Mutating an antibody Fv against Glutaredoxin-C6-like

The target was Glutaredoxin-C6-like, from malvids: MALSKAKQIVSSAPVVVFSKSYCGFCNRVKQLFTQLGAAYKAIELDEERDGYEIQSALAEWTGRRTVPNVFISSKHIGGSDS

The starting heavy chain (HC) and light chain (LC), each numbered sequentially, were: VH: EVQLQESGPSLVKPSQTLSLTCSVTGDVKRFRSLSWIRKFPGNKLEYMGYIDFNGHKYYHPSLKSRISITRDTSKNQHYLQLSSVTTEDTATYYCANGSLKYWGEGTLVTVSA VL: DIVLTQSPATLSVTPGDSVSLSCRASQSIGTFLHWYQQKSHESPRLLIKYASTLESGIPSRFSGSGSGTDFTLSINSVETEDFGMYFCQQTLDFPFTFGGGTKLEIK

In silico complex, binder last:
């Protein structure tokens, strides 16, 4: 359920950022996309009821547990250190 | 309906440890991550720290040597401890979710000899 | 720490007036600025997130603008329930910080 939800979310926009609302690096990544004029969708995992489960599914699927976790055109790009 | 409620002693003596509990009811998964905020007399707000749903803790640097934020997921409770308090720690203490959309009612803690 | 300076400290108005509250950051915070209302005997209430996005359930007479270091909360046609304290908060860098508040009071 969580993995299929994550994959649906990733396919829903050209750029998807899995994020937490408190996360400074996440906010810098969002700011970068805004500065570049890129449309992006942010999923605040700490606001999602199943955010822990989604984060765990992303780790298993992509190898990245941390936020930000970024997808462009449904392809995993990584986080702010990538 | 109230989903976050702070509780603990309203009066603490200087040099003691302030201990507060935030009890979560209703949609408990929404509050796995939790923030603590305090409001001083004179309407100054301070973001004290945060625990995320993985258990990682983030503390205001000025409090780092004195603060502990923990949780017990089986009880749906979060805890704040602030050691070595002074009268300058007198404030209303709130718990809230990470985006600060959902807040508890707040509890006034007075530090006085 | 990023310092947020709110002005004026107090704003006295008559219901029906339109008002603007200022928040200035000591360094650029992009749009990572949020506005809260706190009425007497209540907890803070999130009004505006990310400088300009109105939170669900907040009346449309509230709006926010600005980016970088200068931000404005606007209330078009103040209602009697709008009197109270208003705080800005930045979330670009930890520790997150709040402004000193603006008290909106009846003239």

All structures and outcomes came from computation, and none was measured experimentally.

The first mutant combined HC Phe53 to Tyr in CDR-H2 with LC Tyr50 to Leu in CDR-L2. Neither original residue had assignable contacts, because the starting Fv could not be placed reliably on the target. The pair was predicted to be damaging. Placement remained uncertain, leaving no structural explanation, and the starting design stayed as the parent sequence.

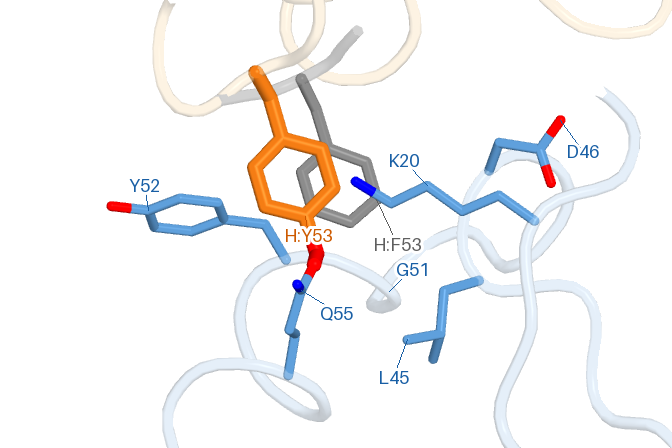
HC Phe53 to Tyr, with the old side chain in gray, the new one in orange and target residues, including Lys20, Tyr52 and Gln55, in blue. In every panel, a dashed line is a polar contact in that particular model; the discussion ignores those that don't recur across predictions.

HC Tyr50 to Thr and HC Phe53 to Trp changed two CDR-H2 residues, again with no known contacts. This mutant was expected to be a much stronger binder and became the parent sequence. A defined complex emerged, with HC Thr50 against target Tyr22. HC Trp53 lay among target Lys20, Leu45, Asp46, Gly51, Tyr52 and Gln55, and hydrogen-bonded to that glutamine. The smaller threonine may have made room while the broad indole covered more surface, but this mutant could not separate their contributions.

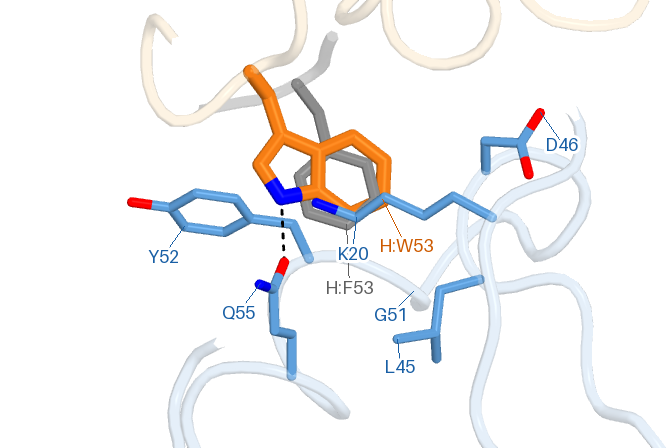
HC Phe53 to Trp among target Lys20, Leu45, Asp46, Gly51, Tyr52 and Gln55.

HC Phe31 to Arg replaced a CDR-H1 residue with no consistent target contact. The mutation was predicted to be advantageous and was carried forward. HC Arg31 rested against target Tyr52, on a helix, while HC Arg30 gained a hydrogen bond to the backbone of target Glu48 and contact with target Arg49. In exchange, HC Arg32 lost target Tyr52 and a salt bridge to target Glu53, and HC Trp53 stopped packing against target Gln55. The long, positively charged arginine probably suited a ring that phenylalanine had not reached.

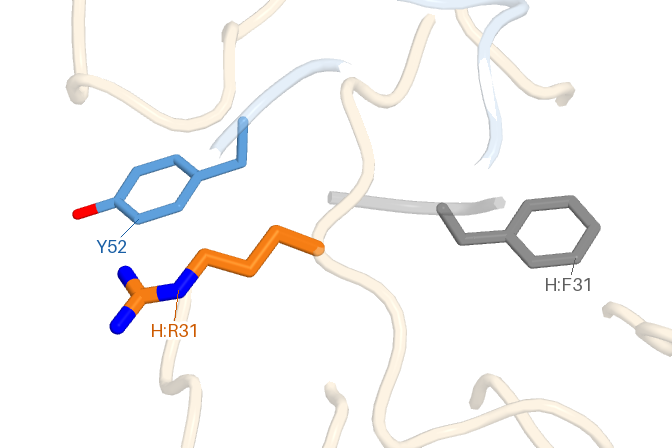
HC Phe31 to Arg beside target Tyr52, with the old binder superimposed on the new pose.

In CDR-H2, HC Tyr58 to Lys exchanged a ring that touched target Tyr22. A much weaker binder was expected, and the parent sequence was kept. The lysine found no lasting partner, and HC Ser99 lost its hydrogen bond to target Glu47. A charged, flexible chain was apparently a poor substitute for contact between aromatic rings.

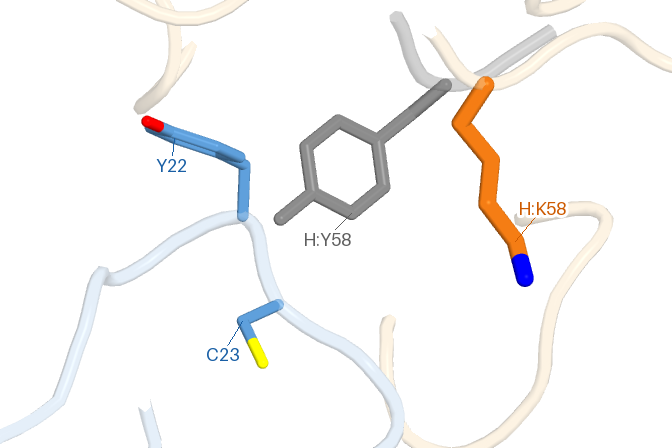
HC Tyr58 to Lys near target Tyr22 and Cys23.

HC Arg31 to Leu was paired with LC Leu92 to His in CDR-L3. The arginine had touched target Tyr52, and the LC leucine had covered Asn27, Arg28 and Gln31 on a target helix. The combination was predicted to be severely damaging and was dropped. No reliable complex remained, so the loss could not be traced to either mutation.

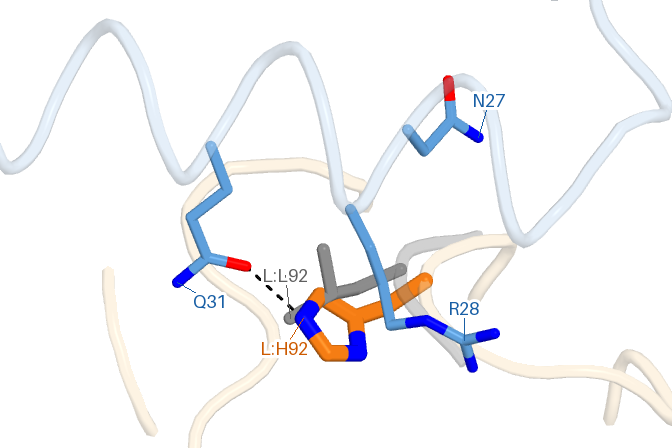
LC Leu92 to His with target Asn27, Arg28 and Gln31.

HC Thr50 to Tyr restored the starting residue where threonine met target Tyr22. The reversion was predicted to be highly damaging, so threonine stayed. The Fv lost its defined placement even with HC Trp53 present. This isolated HC position 50 as important, probably because a bulky side chain there crowded target Tyr22.

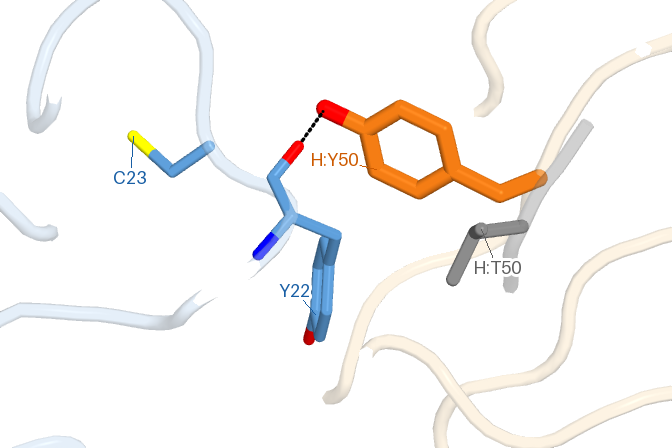
HC Thr50 to Tyr beside target Tyr22 and Cys23.

Next came HC Arg31 to Tyr with HC Ser99 to Val in CDR-H3. The arginine had contacted target Tyr52, while the serine had touched and hydrogen-bonded to Glu47 in a target loop. The mutant was expected to be a far weaker binder and was set aside. Its placement was too uncertain to assign contacts. Valine's lack of a hydroxyl may have contributed, although neither mutation was tested alone.

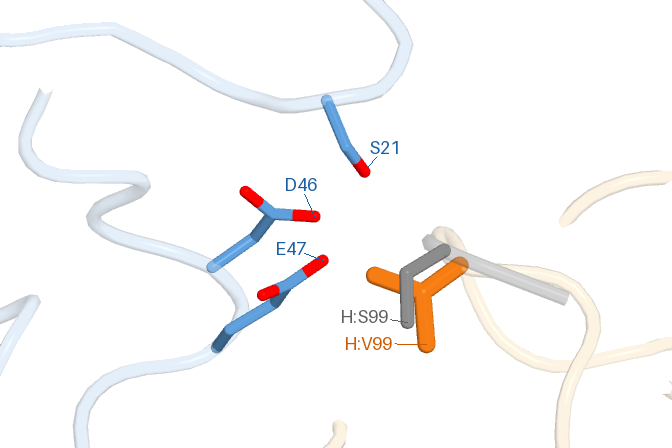
HC Ser99 to Val near target Ser21, Asp46 and Glu47.

HC Arg31 to Leu and HC Ser99 to Tyr varied the same partners of target Tyr52 and Glu47. Together they were predicted to be damaging, and neither was kept. HC Leu31 made no stable contact, and HC Tyr99 lay against target Asp46 and Glu47 without the serine's hydrogen bond. LC Lys49 gained a salt bridge to target Glu47, while LC Phe32 lost contact with target Gln31. The gains seemingly did not cover the losses.

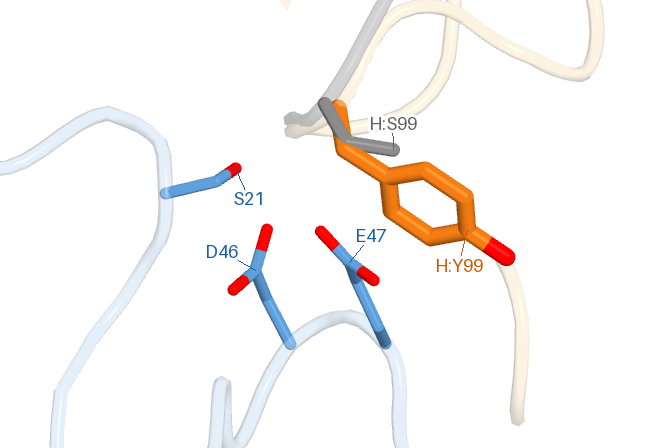
HC Ser99 to Tyr near target Ser21, Asp46 and Glu47.

HC Asn54 to Asp altered a CDR-H2 residue that hydrogen-bonded to target Lys20 and Gln55. A stronger binder was expected, and this mutant became the parent sequence. The aspartate gave up the bond to target Lys20, kept the one to target Gln55, and met target Arg65 in a salt bridge. HC Asp52 also gained packing against target Lys20. The likely benefit was a complementary charge added with almost no change in shape.

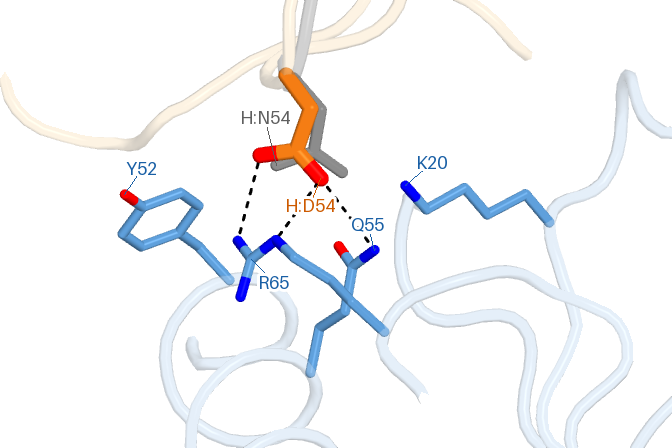
HC Asn54 to Asp with target Lys20, Tyr52, Gln55 and Arg65.

HC Arg31 to Lys swapped one basic residue for another at the contact with target Tyr52. It was predicted to be tolerated, with essentially no change, and arginine was retained. Lysine leaned on the same ring, suggesting that either long, positive side chain could serve.

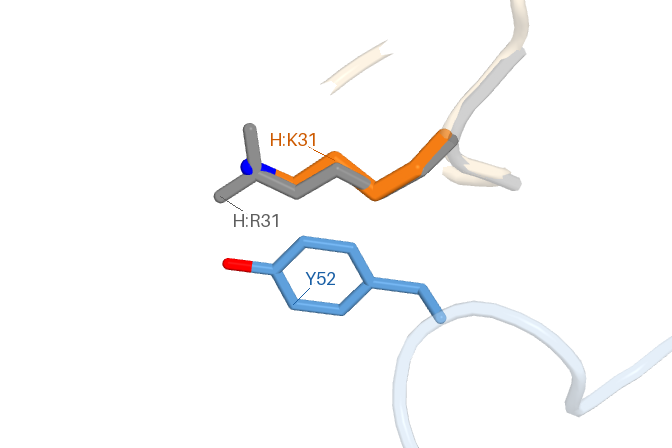
HC Arg31 to Lys beside target Tyr52.

HC Asp27 to Leu in CDR-H1 was combined with HC Asp52 to Asn in CDR-H2. The first aspartate had formed a salt bridge with target Arg49. The second had sat against target Lys20 and Tyr22, making a salt bridge and a hydrogen bond respectively. The pair was predicted to be severely damaging and was discarded. No dependable complex was obtained, plausibly because two charge pairs were removed at once.

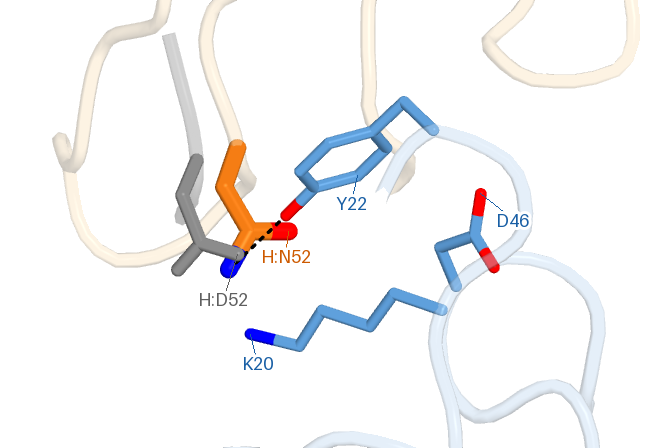
HC Asp52 to Asn near target Lys20, Tyr22 and Asp46.

Within CDR-H1, HC Arg31 to Lys was joined by HC Ser33 to Asp. The arginine had touched target Tyr52, and the serine had touched and hydrogen-bonded to target Tyr22. This mutant was expected to be a weaker binder and was not adopted. Both new residues kept those contacts, and HC Asp33 added a salt bridge to target Lys20. However, HC Asp52 lost that lysine and its own hydrogen bond to target Tyr22. Since HC Lys31 alone had been tolerated, the new aspartate was the likely cause, competing for an existing partner.

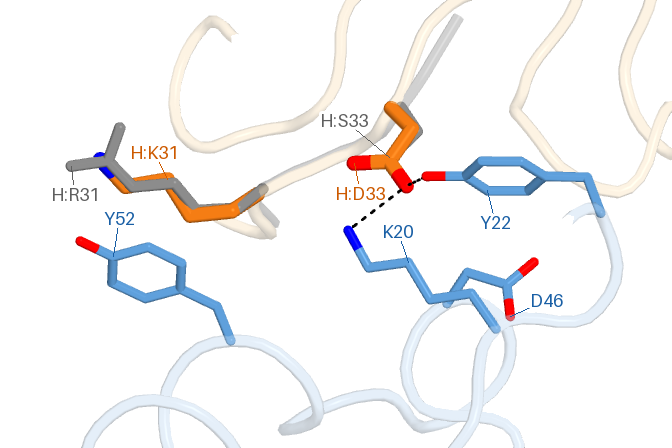
HC Ser33 to Asp and HC Arg31 to Lys with target Lys20, Tyr22, Asp46 and Tyr52.

LC Phe32 to Leu in CDR-L1 came with LC Leu92 to Arg. The phenylalanine had rested on target Asn27 and Lys30, and the leucine on target Asn27, Arg28 and Gln31. The prediction was for a far weaker binder, so the parent sequence stood. LC Leu32 touched target Asn27 and Gln31, and HC Ser99 gained a backbone hydrogen bond to target Ser21. LC Arg92 lost the leucine's packing and sat close to target Arg28, making charge repulsion a plausible contributor.

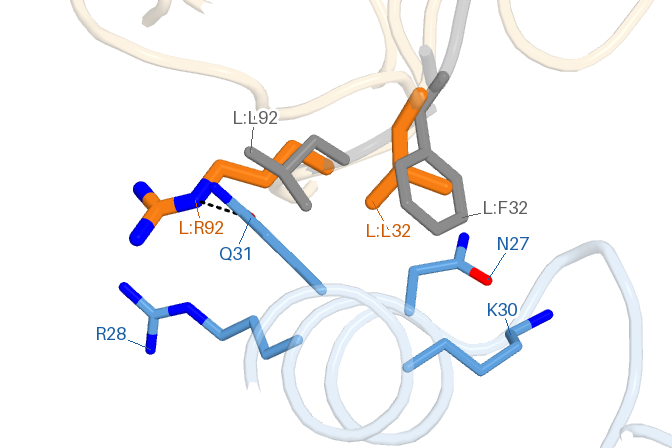
LC Leu92 to Arg and LC Phe32 to Leu with target Asn27, Arg28, Lys30 and Gln31.

HC Asp54 to Asn was tried with LC Thr91 to Ser in CDR-L3. The aspartate had engaged target Gln55 and Arg65, and the threonine's backbone had hydrogen-bonded to target Asn27. These mutations were predicted to be damaging and were left out. LC Ser91 kept the backbone bond, though LC Phe96 lost contact with target Gly24. HC Asn54 again bonded to target Lys20 and Gln55. Given the earlier single mutation at this position, losing the salt bridge to target Arg65 probably explained at least part of the decline.

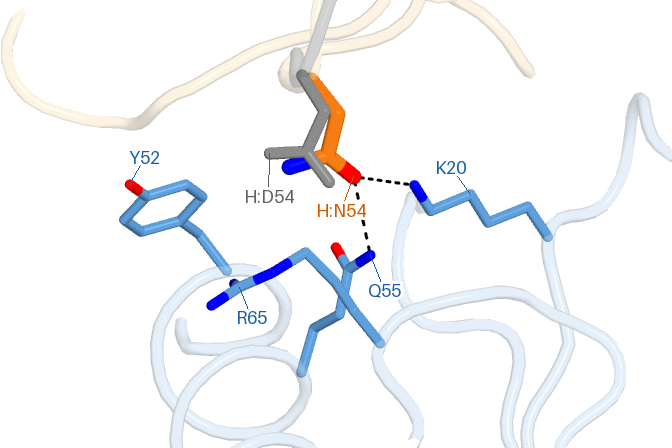
HC Asp54 to Asn with target Lys20, Tyr52, Gln55 and Arg65.

Another mutant carried HC Arg31 to Met, at the contact with target Tyr52, and LC Phe32 to Thr, at the contact with target Asn27 and Lys30. It was expected to be a much weaker binder and was rejected. The methionine had no consistent partner, and the threonine reached only target Asn27. HC Arg30 lost its hydrogen bonds to the backbone of target Glu47 and Glu48, and HC Asp52 its packing against target Lys20. HC Arg32 regained target Tyr52 and Glu53, and HC Trp53 its packing against target Gln55, but this apparently could not offset thinner contact from both chains.

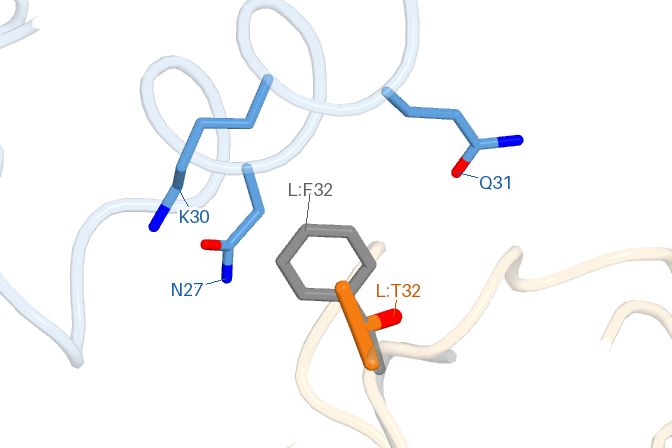
LC Phe32 to Thr beside target Asn27, Lys30 and Gln31.

HC Asp52 to Gln changed the CDR-H2 residue that formed a salt bridge with target Lys20 and a hydrogen bond with target Tyr22. A far weaker binder was expected, and the aspartate stayed. The complex was too poorly defined to show new contacts. Glutamine is longer and uncharged, and the result, like that of the mutant carrying asparagine here, suggested a need for a short acidic side chain.

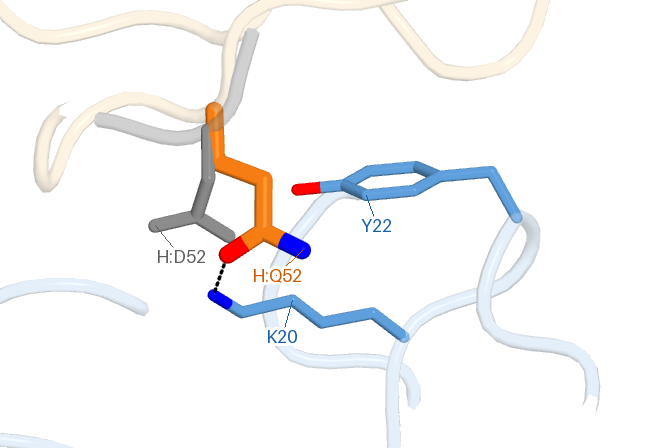
HC Asp52 to Gln beside target Lys20 and Tyr22.

HC Thr50 to Arg was paired with HC Gly98 to Phe in CDR-H3. The threonine had contacted target Tyr22, while the glycine had only grazed target Ser21, Tyr22 and Asp46. The pair was predicted to be highly damaging and was not retained. The Fv could no longer be placed reliably. Crowding around target Tyr22 was a reasonable inference, consistent with the tyrosine reversion at HC position 50, although either enlargement could have been responsible.

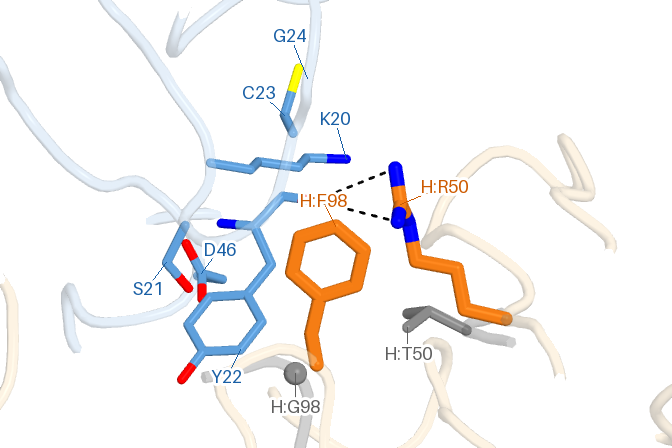
HC Gly98 to Phe and HC Thr50 to Arg around target Ser21, Tyr22 and Asp46.

LC Gly30 to Asp added a side chain in CDR-L1, where glycine had just brushed target Gln31. This mutant was expected to be a weaker binder, leaving the parent sequence unchanged. The aspartate rested against target Gln31, while HC Arg30 lost its hydrogen bond to the backbone of target Glu47. These contacts did not clearly explain the decline.

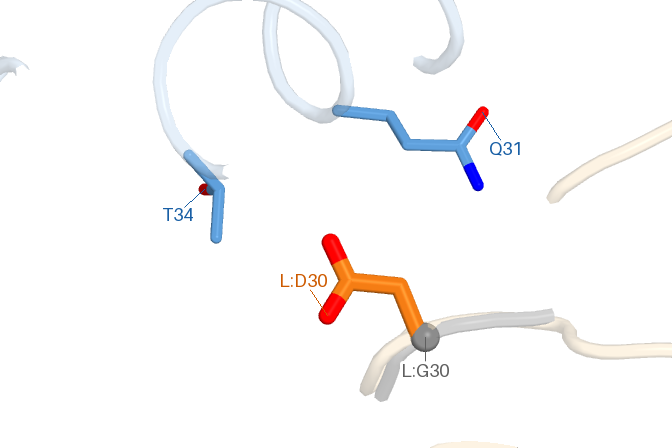
LC Gly30 to Asp near target Gln31 and Thr34.

The best design carried HC Phe31 to Arg, HC Tyr50 to Thr, HC Phe53 to Trp and HC Asn54 to Asp, with the LC unchanged. It was expected to be a much stronger binder than the starting Fv, although confidence in its modelled interface was only moderate.

Its sequences were: VH: EVQLQESGPSLVKPSQTLSLTCSVTGDVKRRRSLSWIRKFPGNKLEYMGTIDWDGHKYYHPSLKSRISITRDTSKNQHYLQLSSVTTEDTATYYCANGSLKYWGEGTLVTVSA VL: DIVLTQSPATLSVTPGDSVSLSCRASQSIGTFLHWYQQKSHESPRLLIKYASTLESGIPSRFSGSGSGTDFTLSINSVETEDFGMYFCQQTLDFPFTFGGGTKLEIK

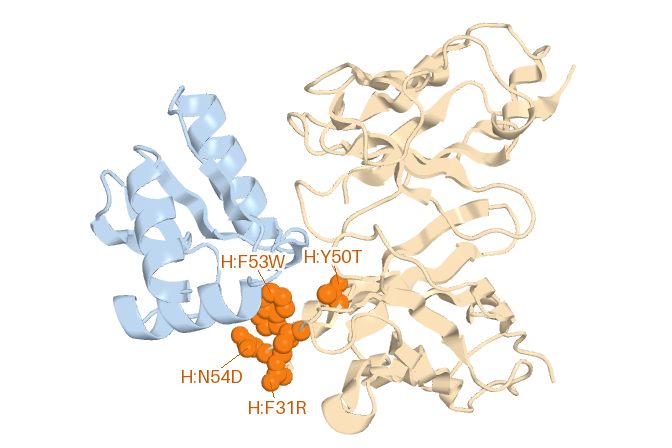
The whole final complex, with the target in pale blue, the binder in pale orange and the side chains that differ from the start as orange spheres.

The predictions favored a binder that surrounded target Tyr22 with small side chains at HC Thr50 and HC Ser33 and aromatic rings at HC Tyr58 and LC Phe96. They favored short acidic residues at HC positions 52 and 54, facing target Lys20 and Arg65, and a long basic residue at HC position 31 against target Tyr52. The broad ring of HC Trp53, the charge of HC Asp27 by target Arg49, the hydroxyl of HC Ser99 by target Glu47, and the nonpolar LC Phe32 and LC Leu92 around target Asn27 also appeared useful, though only combined mutations tested them. The changes to avoid, on these predictions, were bulk at HC position 50, lysine at HC position 58, loss of the CDR-H2 negative charges, a competing acid at HC position 33, aspartate at LC position 30, and probably a positive charge facing target Arg28.